The starting design is a 65-residue minibinder that lays its first strand alongside a strand of its target, a mono/diheme cytochrome c family protein from Alphaproteobacteria.

Target sequence: MHTAMKYAAFVSFLCPLLHSIPSAAADEAVERGKYLATIGGCNDCHTPGYFFGKPDMGRVLGGSDVGFQTPAGTFVGPNLTPDDETGLGKWTNEEIVTAIRTGVKPDGRMLADIMPWRGLSHLTDQDAAAIAAYLKSLPPVKNKVPGPLGAGEKPQFPVLTMVMPQ

Starting binder: SEIEVRLSNLKDPEKIKNFLKSRKPLKESPGIILKVDGGDDDDDDVNEDAVGPILRPVIFYYFLQ

A model of the two together, with the target as the first chain:
């Protein structure tokens, strides 16, 4: 009479659940990065329409439509989407993290001082990586912003200028 | 000593209108004046009490020095 042991079925069912975890973790990193980019103010300087009261949500972080004219030059917030030609598509996640935390671009040059990398340098490794993951998750926008212009060059595009009293 | 923040090279009247509308009132206007279109002779209906995301990057830059 039977008393056949039937243990083989239990071991096979535990493995499939572990296969699903990496996808959920990636979605969590992108959502965390979106939150951090939002409260960090990235859209202010990198999303068109933001300074005109109607952000263009079809081109999120696709490059600003207004420049900042300073004594050191005129700077327009560039395209942060993963477009290869006009955005960050050819940057690695590590290069993005390095730029936002240190101001150093992949070519070794510094970001403009108006980009607040000094504040972003306080991000944890995980949170900085989350921002990079979010930027890489965006739909690519093909947009090359104008500038930068040197001191004394006259911009032909909309700019905000701070004028000191005489 | 007032700091002027000037918007220049924008001719679209709807964008100018939206720029002026998008600001929050600044009750404690501590020496910031907002002007539109490069004019030194601005007598327009500009709402200089408006504050919002437009001024934060510029103010933020100067206060972080």
């Amino acid at each position: 009479m039977h008393t056949a042991m039937k243990y083989a079925a239990f071991v096979s069912f535990l493995c499939p659940l572990l296969h699903s975890i990496p996808s959920a973790a990636a979605d969590e990193a992108v959502e965390r990065g979106k939150y951090l980019a939002t409260i960090g103010g990235c859209n202010d300087c990198h999303t068109p329409g933001y300074f005109f009261g109607k952000p263009d949500m079809g081109r999120v972080l696709g490059g600003s439509d207004v420049g900042f004219q300073t004594p050191a030059g005129t700077f327009v917030g560039p395209n942060l989407t993963p477009d290869d030609e006009t955005g960050l598509g050819k940057w690695t996640n590590e290069e993005i993290v390095t730029a936002i935390r240190t101001g150093v671009k992949p070519d070794g040059r510094m970001l403009a001082d108006i980009m607040p990398w000094r504040g972003l340098s306080h991000l944890t490794d995980q949170d900085a990586a989350a921002i990079a993951a979010y930027l890489k998750s965006l739909p690519p926008v093909k947009n090359k912003v104008p500038g930068p212009l040197g001191a004394g060059e006259k911009p032909q595009f909309p700019v905000l200028t701070m004028v000191m009293p005489q | 000593s007032e700091i002027e923040v000037r918007l220049s090279n924008l001719k679209d009247p709807e964008k100018i209108k939206n720029f002026l509308k998008s600001r929050k009132p600044l009750k404690e206007s501590p020496g910031i004046i907002l002007k539109v279109d490069g004019g030194d002779d601005d007598d327009d209906d500009v709402n200089e009490d408006a504050v919002g995301p437009i001024l934060r990057p510029v103010i933020f830059y100067y206060f972080l020095q």

Binder residues Glu4, Arg6 and Ser8 form backbone hydrogen bonds with target Val163, Thr161 and Val159, and binder Asn9 bonds to the backbone of target Pro155 and Phe157. The binder's Leu7, Leu10, Lys15 and Phe19 gather around target Phe52. All structures and effects here come from computational assessment of the interface, not from experiment.

Q: What does N9V/F19L/I54F do to the starting design?

A: The variant ranks worse, with no reliable placement on the target. Valine cannot make Asn9's side-chain hydrogen bonds, and Leu19 offers target Phe52 no aromatic ring, but neither change is tested alone.

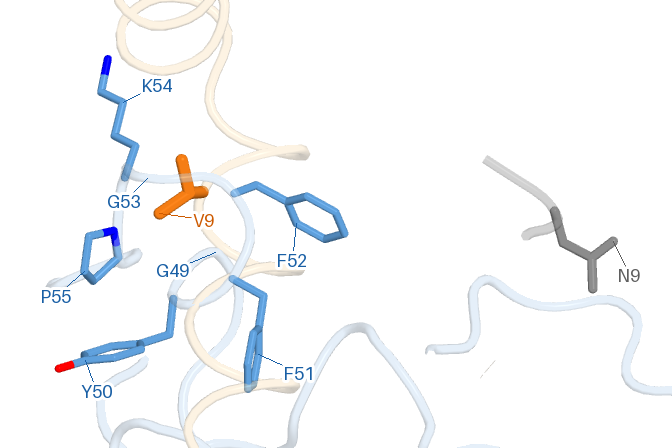
N9V overlaid on the earlier pose, with the old side chain gray, the new one orange and target residues, including Phe51 and Phe52, blue. Here and below, any dashes link polar atoms that lie close in one sampled model; the text goes by what most predictions agree on, which may be fewer bonds.

Q: How does E2D/S8A/N9H/F19Y fare?

A: The predicted effect is negative, and the binder's position becomes uncertain. Alanine can still pair through its backbone, so the cause may be the bulkier His9 or the hydroxyl that Tyr19 adds near target Phe52 and Leu160.

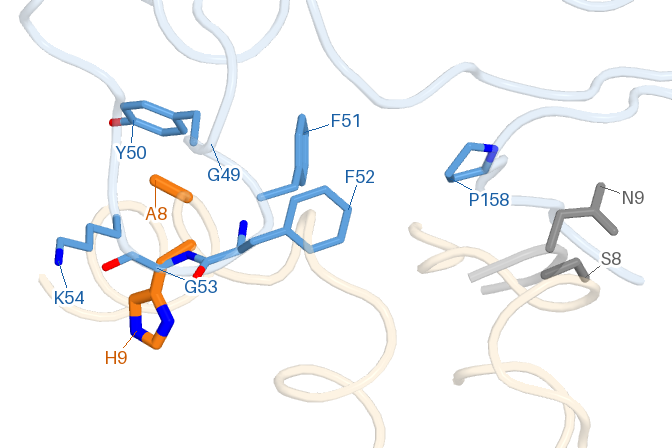
N9H/S8A on the earlier pose, with target Phe52 and Pro158.

Q: What about S1T/V5D/L7Q/L10A?

A: This set is computed to be unfavorable, leaving no dependable model of the complex. Leu7 and Leu10 both cover target Phe52 in the current lead, so making one polar and shortening the other probably erodes that hydrophobic patch.

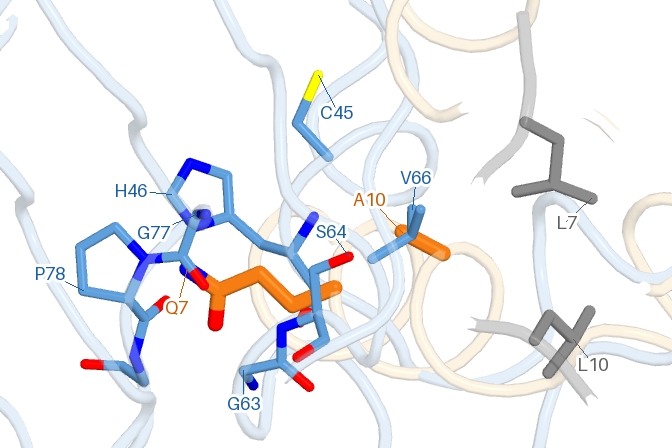
L7Q/L10A on the earlier pose, with target Cys45, His46 and Val66.

Q: What follows from V5N/N18W/P57S/Y62G?

A: The modelled interface deteriorates, and its geometry is unresolved. The replaced residues make little or no target contact, so the cause may be structural: asparagine suits a strand less than valine does, and glycine tends to loosen a helix.

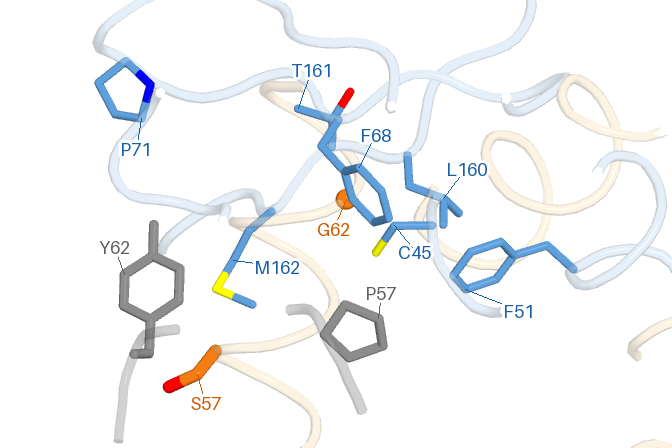
Y62G/P57S on the earlier pose, with target Phe51, Phe68 and Met162.

Q: How does E4D/R6N/L7Y/N9D compare?

A: It ranks worse and cannot be placed with confidence. Aspartate and asparagine are poor strand formers, which may undermine the pairing of binder positions 4 and 6 with target Val163 and Thr161.

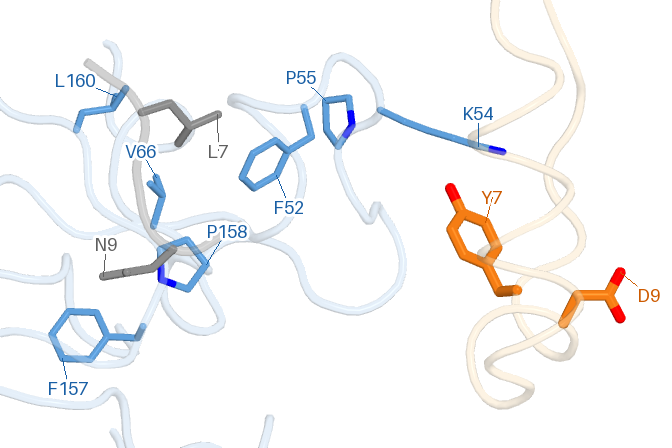
N9D/L7Y on the earlier pose, with target Phe52, Phe157 and Leu160.

Q: And V5M/N18D/F19L/I54K?

A: These substitutions are predicted to diminish binding, and no clear arrangement emerges. Binder Phe19 again loses the ring that meets target Phe52 and Leu160, a plausible cause that the accompanying changes leave unproven.

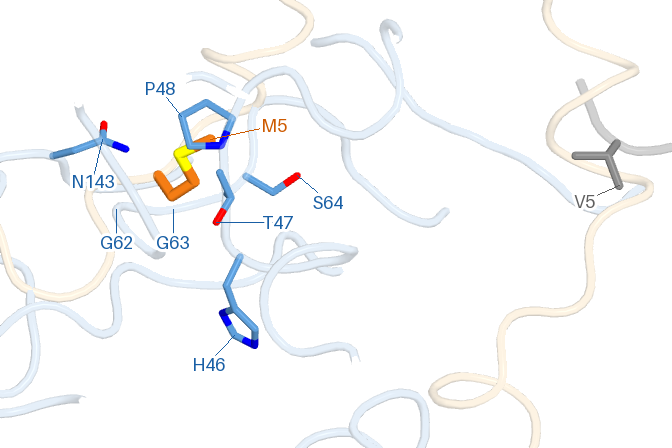
V5M on the earlier pose, with target His46, Thr47 and Pro48.

Q: What happens with I16K/P30F/D49N/F60R?

A: The ranking is essentially unchanged, so the starting design remains the current lead. None of the replaced residues holds a steady target contact. Although the binder shifts, the new Arg60 only grazes target Pro116.

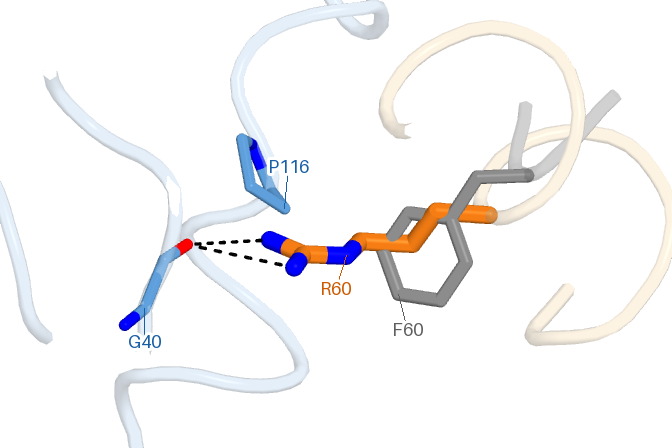
F60R with target Gly40 and Pro116.

Q: Where does E2P/E4K/R6M/L10I land?

A: The variant ranks worse, without a trustworthy pose. Positions 4 and 6 bond through their backbones, which both substitutions preserve chemically, so the old contacts offer no clear explanation.

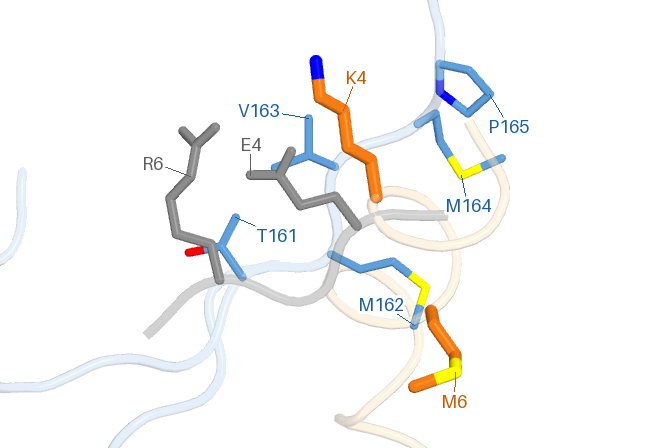
E4K/R6M on the earlier pose, with target Thr161 through Pro165.

Q: What is the effect of K15A/P53S/P57W?

A: The modelled interface improves, and this variant becomes the current lead. Neither proline in the binder's second helix had a steady target contact. Now Ser53 hydrogen-bonds to target Asp44 and the Tyr50 backbone, while Trp57 nestles among target Phe51, Phe68, Leu160 and Met162.

The binder shifts, bringing its Ser1, Asp49 and Tyr62 against target Pro165, Gly53 and Met164, although Ala15 keeps little contact with target Phe52. A ring on the hydrophobic patch and a hydroxyl at its polar rim probably both help, and removing the prolines may regularize the helix.

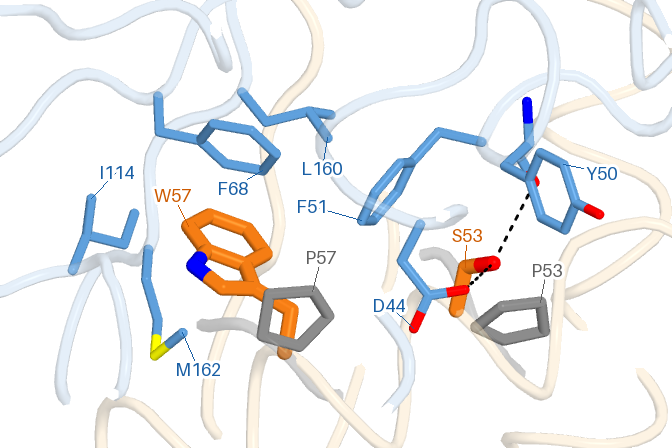
P57W/P53S with target Asp44, Tyr50, Phe51, Phe68, Leu160 and Met162.

Q: What does S1Q/D45E/F63Q/L64I do?

A: The predicted effect is strongly positive, and all four substitutions carry forward. Gln1 rests on target Pro165 as serine did, Ile64 brushes target Asp113 and Ile114, and binder positions 45 and 63 still have no steady partner. These small differences do not explain so large a gain.

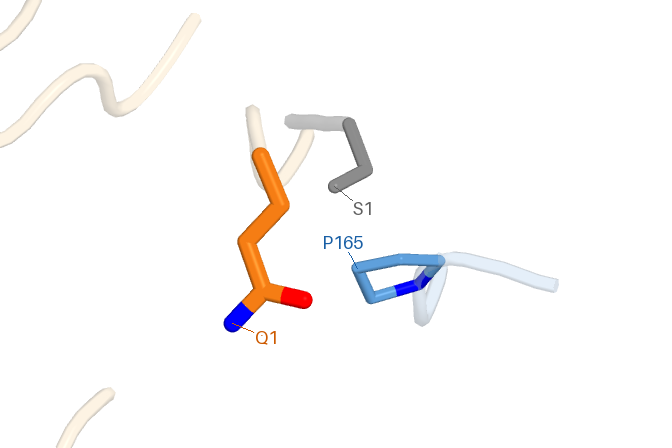
S1Q with target Pro165.

Q: How does E4I/V5I/R6N/A50L fare?

A: It ranks far worse, and its placement is unreliable. Binder Ala50 sits against target Phe51 in the current lead, where leucine may be too large. Asn6 could also weaken the strand pairing.

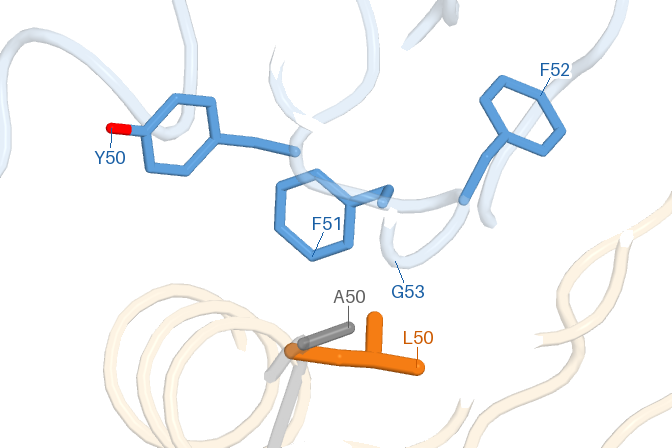
A50L with target Tyr50 through Gly53.

Q: What comes of Q1M/N9G/K27L/D41E?

A: The modelled interface deteriorates sharply. Met1 retains the contact with target Pro165, and binder positions 27 and 41 stay out of the interface. Gly9 gives up the hydrogen bonds to target Pro155 and Phe157 and only skims Pro158. That loss may matter in this combination, but it is not isolated.

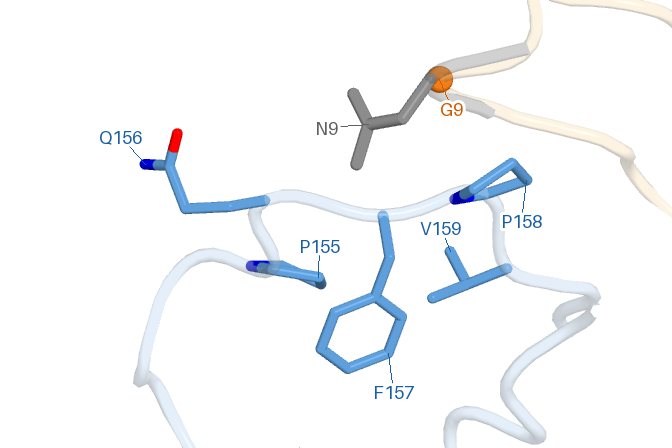
N9G with target Pro155 through Val159.

Q: What about L10N/S53L/F60L/Y61I?

A: The set is computed to be highly unfavorable, with no well-defined complex. Leucine cannot reproduce Ser53's hydrogen bond to target Asp44. The binder also loses Leu10 beside target Phe52, the Phe60 ring on target Ile114 and Pro116, and the Tyr61 ring on target Thr70 and Met162. Any of these could contribute.

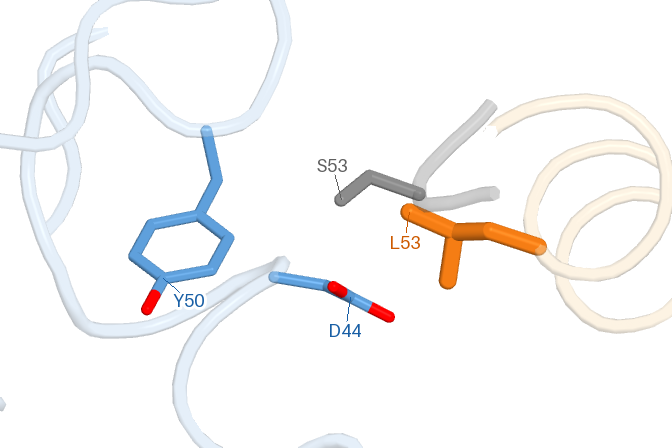
S53L on the earlier pose, with target Asp44 and Tyr50.

Q: How does S8M/N9F/A50Y/W57I compare?

A: This variant is predicted to diminish binding greatly, and its position is uncertain. Isoleucine probably covers the patch around target Phe51 and Phe68 less well than a ring, while tyrosine may crowd the space that binder Ala50 occupies.

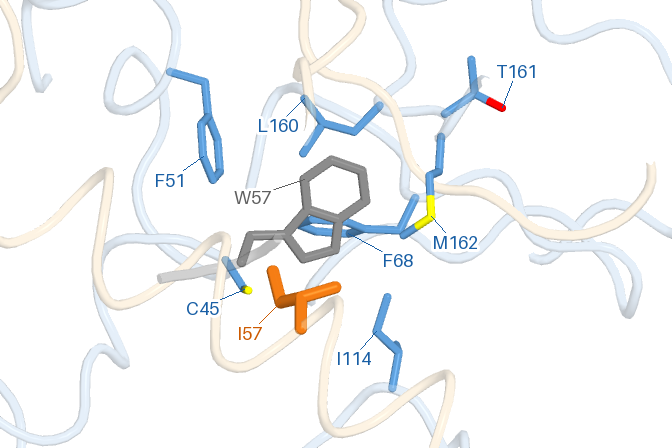
W57I with target Phe51, Phe68, Leu160 and Met162.

Q: What happens with D49Q/A50V/W57F/F60R?

A: The predicted effect is strongly negative. Phe57 keeps tryptophan's partners, Val50 still meets target Phe51, and Gln49 trades target Gly53 for a bond to the Tyr50 backbone. Arg60 bonds to the backbone of target Gly40 but loses phenylalanine's contact with target Ile114. Now that position 60 lies on a hydrophobic surface, a charge there may cost more than it did earlier.

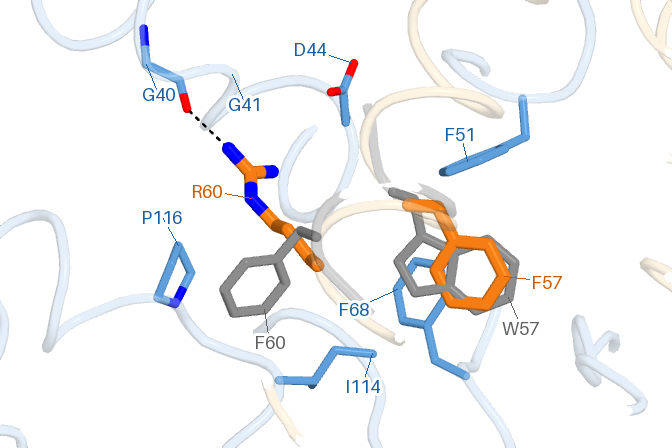
W57F/F60R with target Gly40, Phe51, Phe68, Ile114 and Pro116.

Q: And N9G/D49E/S53K/Y62L?

A: It ranks far worse and has no convincing pose. Lysine might seem a match for target Asp44, but its long chain probably fits poorly where the compact Ser53 bonds to that residue.

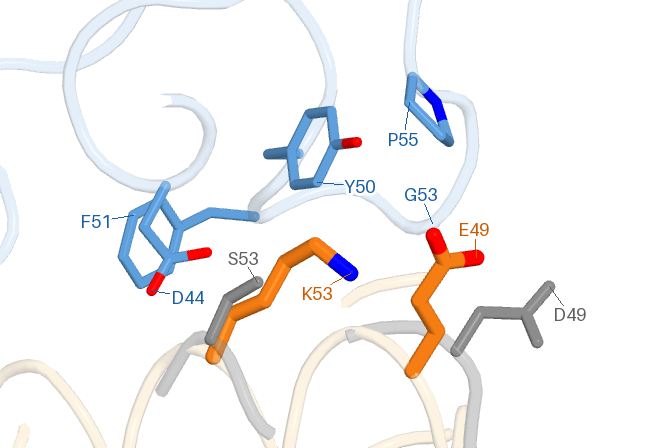
S53K/D49E with target Asp44, Tyr50 and Gly53.

Q: What is the effect of N9G/V36A/W57F/Y62L?

A: The combination is computed to be favorable and becomes the current lead. Phe57 holds target Phe51, Phe68 and Leu160 but leaves Met162, which binder Leu62 now contacts in place of target Met164. Binder Arg56 gains packing against target Gly41 and Asp44, and binder Ile64 against target Thr70. Ala36 has no steady partner.

The smaller side chains may let the helix settle more closely. Gly9 again lacks asparagine's hydrogen bonds, so those are dispensable here. N9G, W57F and Y62L have each appeared in much poorer variants, which shows how little a group's outcome says about one member.

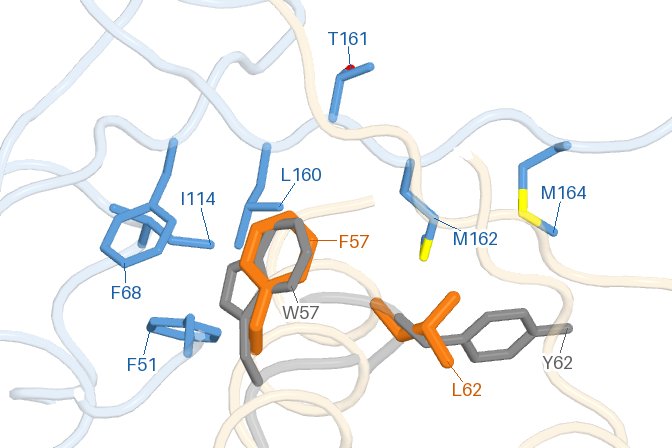
W57F/Y62L with target Phe51, Phe68, Leu160, Met162 and Met164.

Q: Where does D43V/E48P/F57W land?

A: The variant ranks worse. Trp57 reaches target Ile114 and Met162 but leaves Leu160. Binder Ser53 loses its bond to target Tyr50, and binder Arg56 and Leu62 part from target Gly41 and Met162. The larger ring may displace the helix, although the two loop substitutions could matter without touching the target.

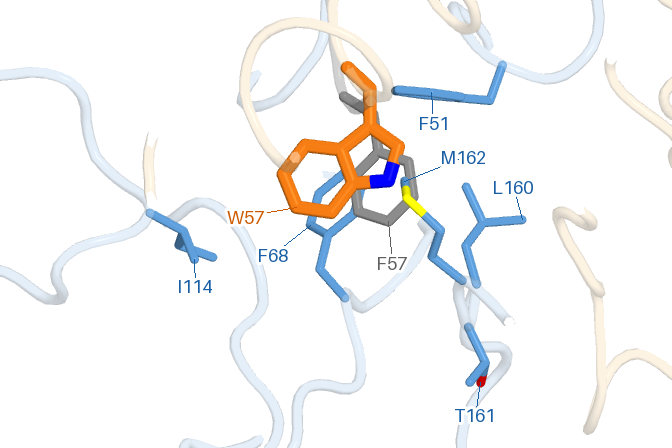
F57W with target Phe51, Phe68, Ile114 and Met162.

Q: What does Q1S/R6K/L7I/F57A do?

A: The modelled interface deteriorates. Ser1 and Lys6 preserve their positions' contacts, and Ile7 adds target Phe52, but Ala57 no longer reaches target Leu160. Binder Ile3 and Leu62 also lose target Met162, while binder Val5 gains it and binder Asn18 meets target Lys54. Removing the ring probably leaves the hydrophobic patch underfilled.

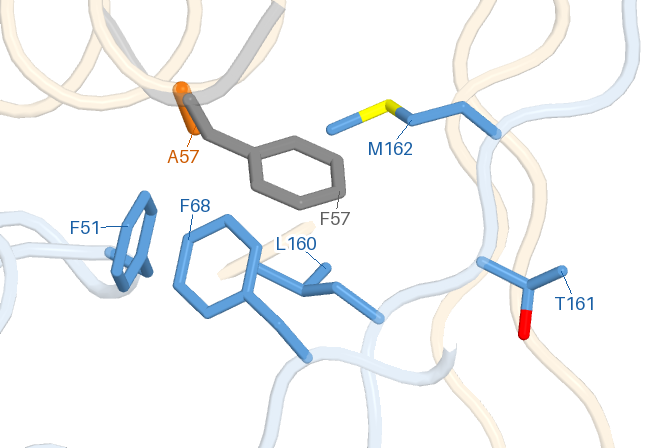
F57A with target Phe51, Phe68, Leu160 and Met162.

Q: Which design comes out on top overall?

A: The variant made by N9G/V36A/W57F/Y62L, which also inherits the sets K15A/P53S/P57W and S1Q/D45E/F63Q/L64I, ranks far better than the start and has a confidently predicted interface.

Final binder: QEIEVRLSGLKDPEAIKNFLKSRKPLKESPGIILKADGGDDDDDEVNEDAVGSILRFVIFYLQIQ

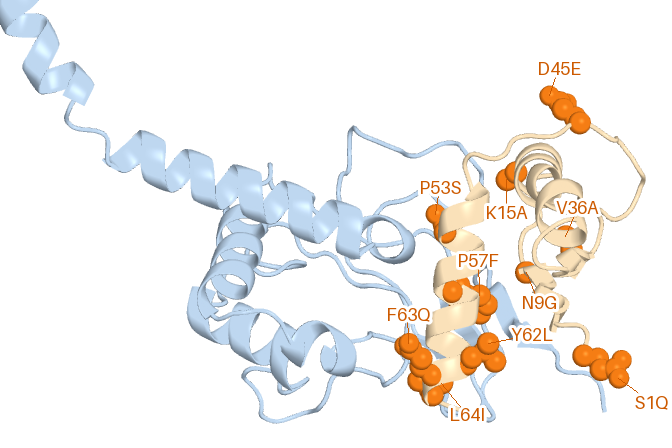
The whole final complex, with the target pale blue, the binder pale orange and side chains that differ from the start as orange spheres.

Q: What does this target want from a binder?

A: The predictions favor a paired strand working together with a closely packed helix. Binder positions 4, 6 and 8 need strand-compatible residues to pair with target Val163, Thr161 and Val159. Hydrophobic side chains at binder positions 3, 7, 10 and 19 cover target Phe52, Pro158, Leu160 and Met162, and binder Glu14 forms a salt bridge with target Lys54.

On the second helix, the models favor a small residue at 50 against target Phe51, a compact hydrogen-bond donor at 53 for target Asp44 and Tyr50, and an aromatic ring at 57 among target Phe51, Phe68 and Leu160, with phenylalanine apparently suiting the final setting. Binder Arg56 adds a salt bridge to target Asp44. The binder's Phe60, Tyr61, Leu62 and Ile64 extend the packing across target Thr70, Ile114, Pro116 and Met162.

The predictions argue against aspartate or asparagine within the pairing strand, polar replacements for the binder's Leu7 and Leu10, bulk at 50 or 53, proline at 53 or 57, and loss of the rings at 19, 57 or 60 once they engage the target. Because every variant changes several residues, each of these preferences remains an inference.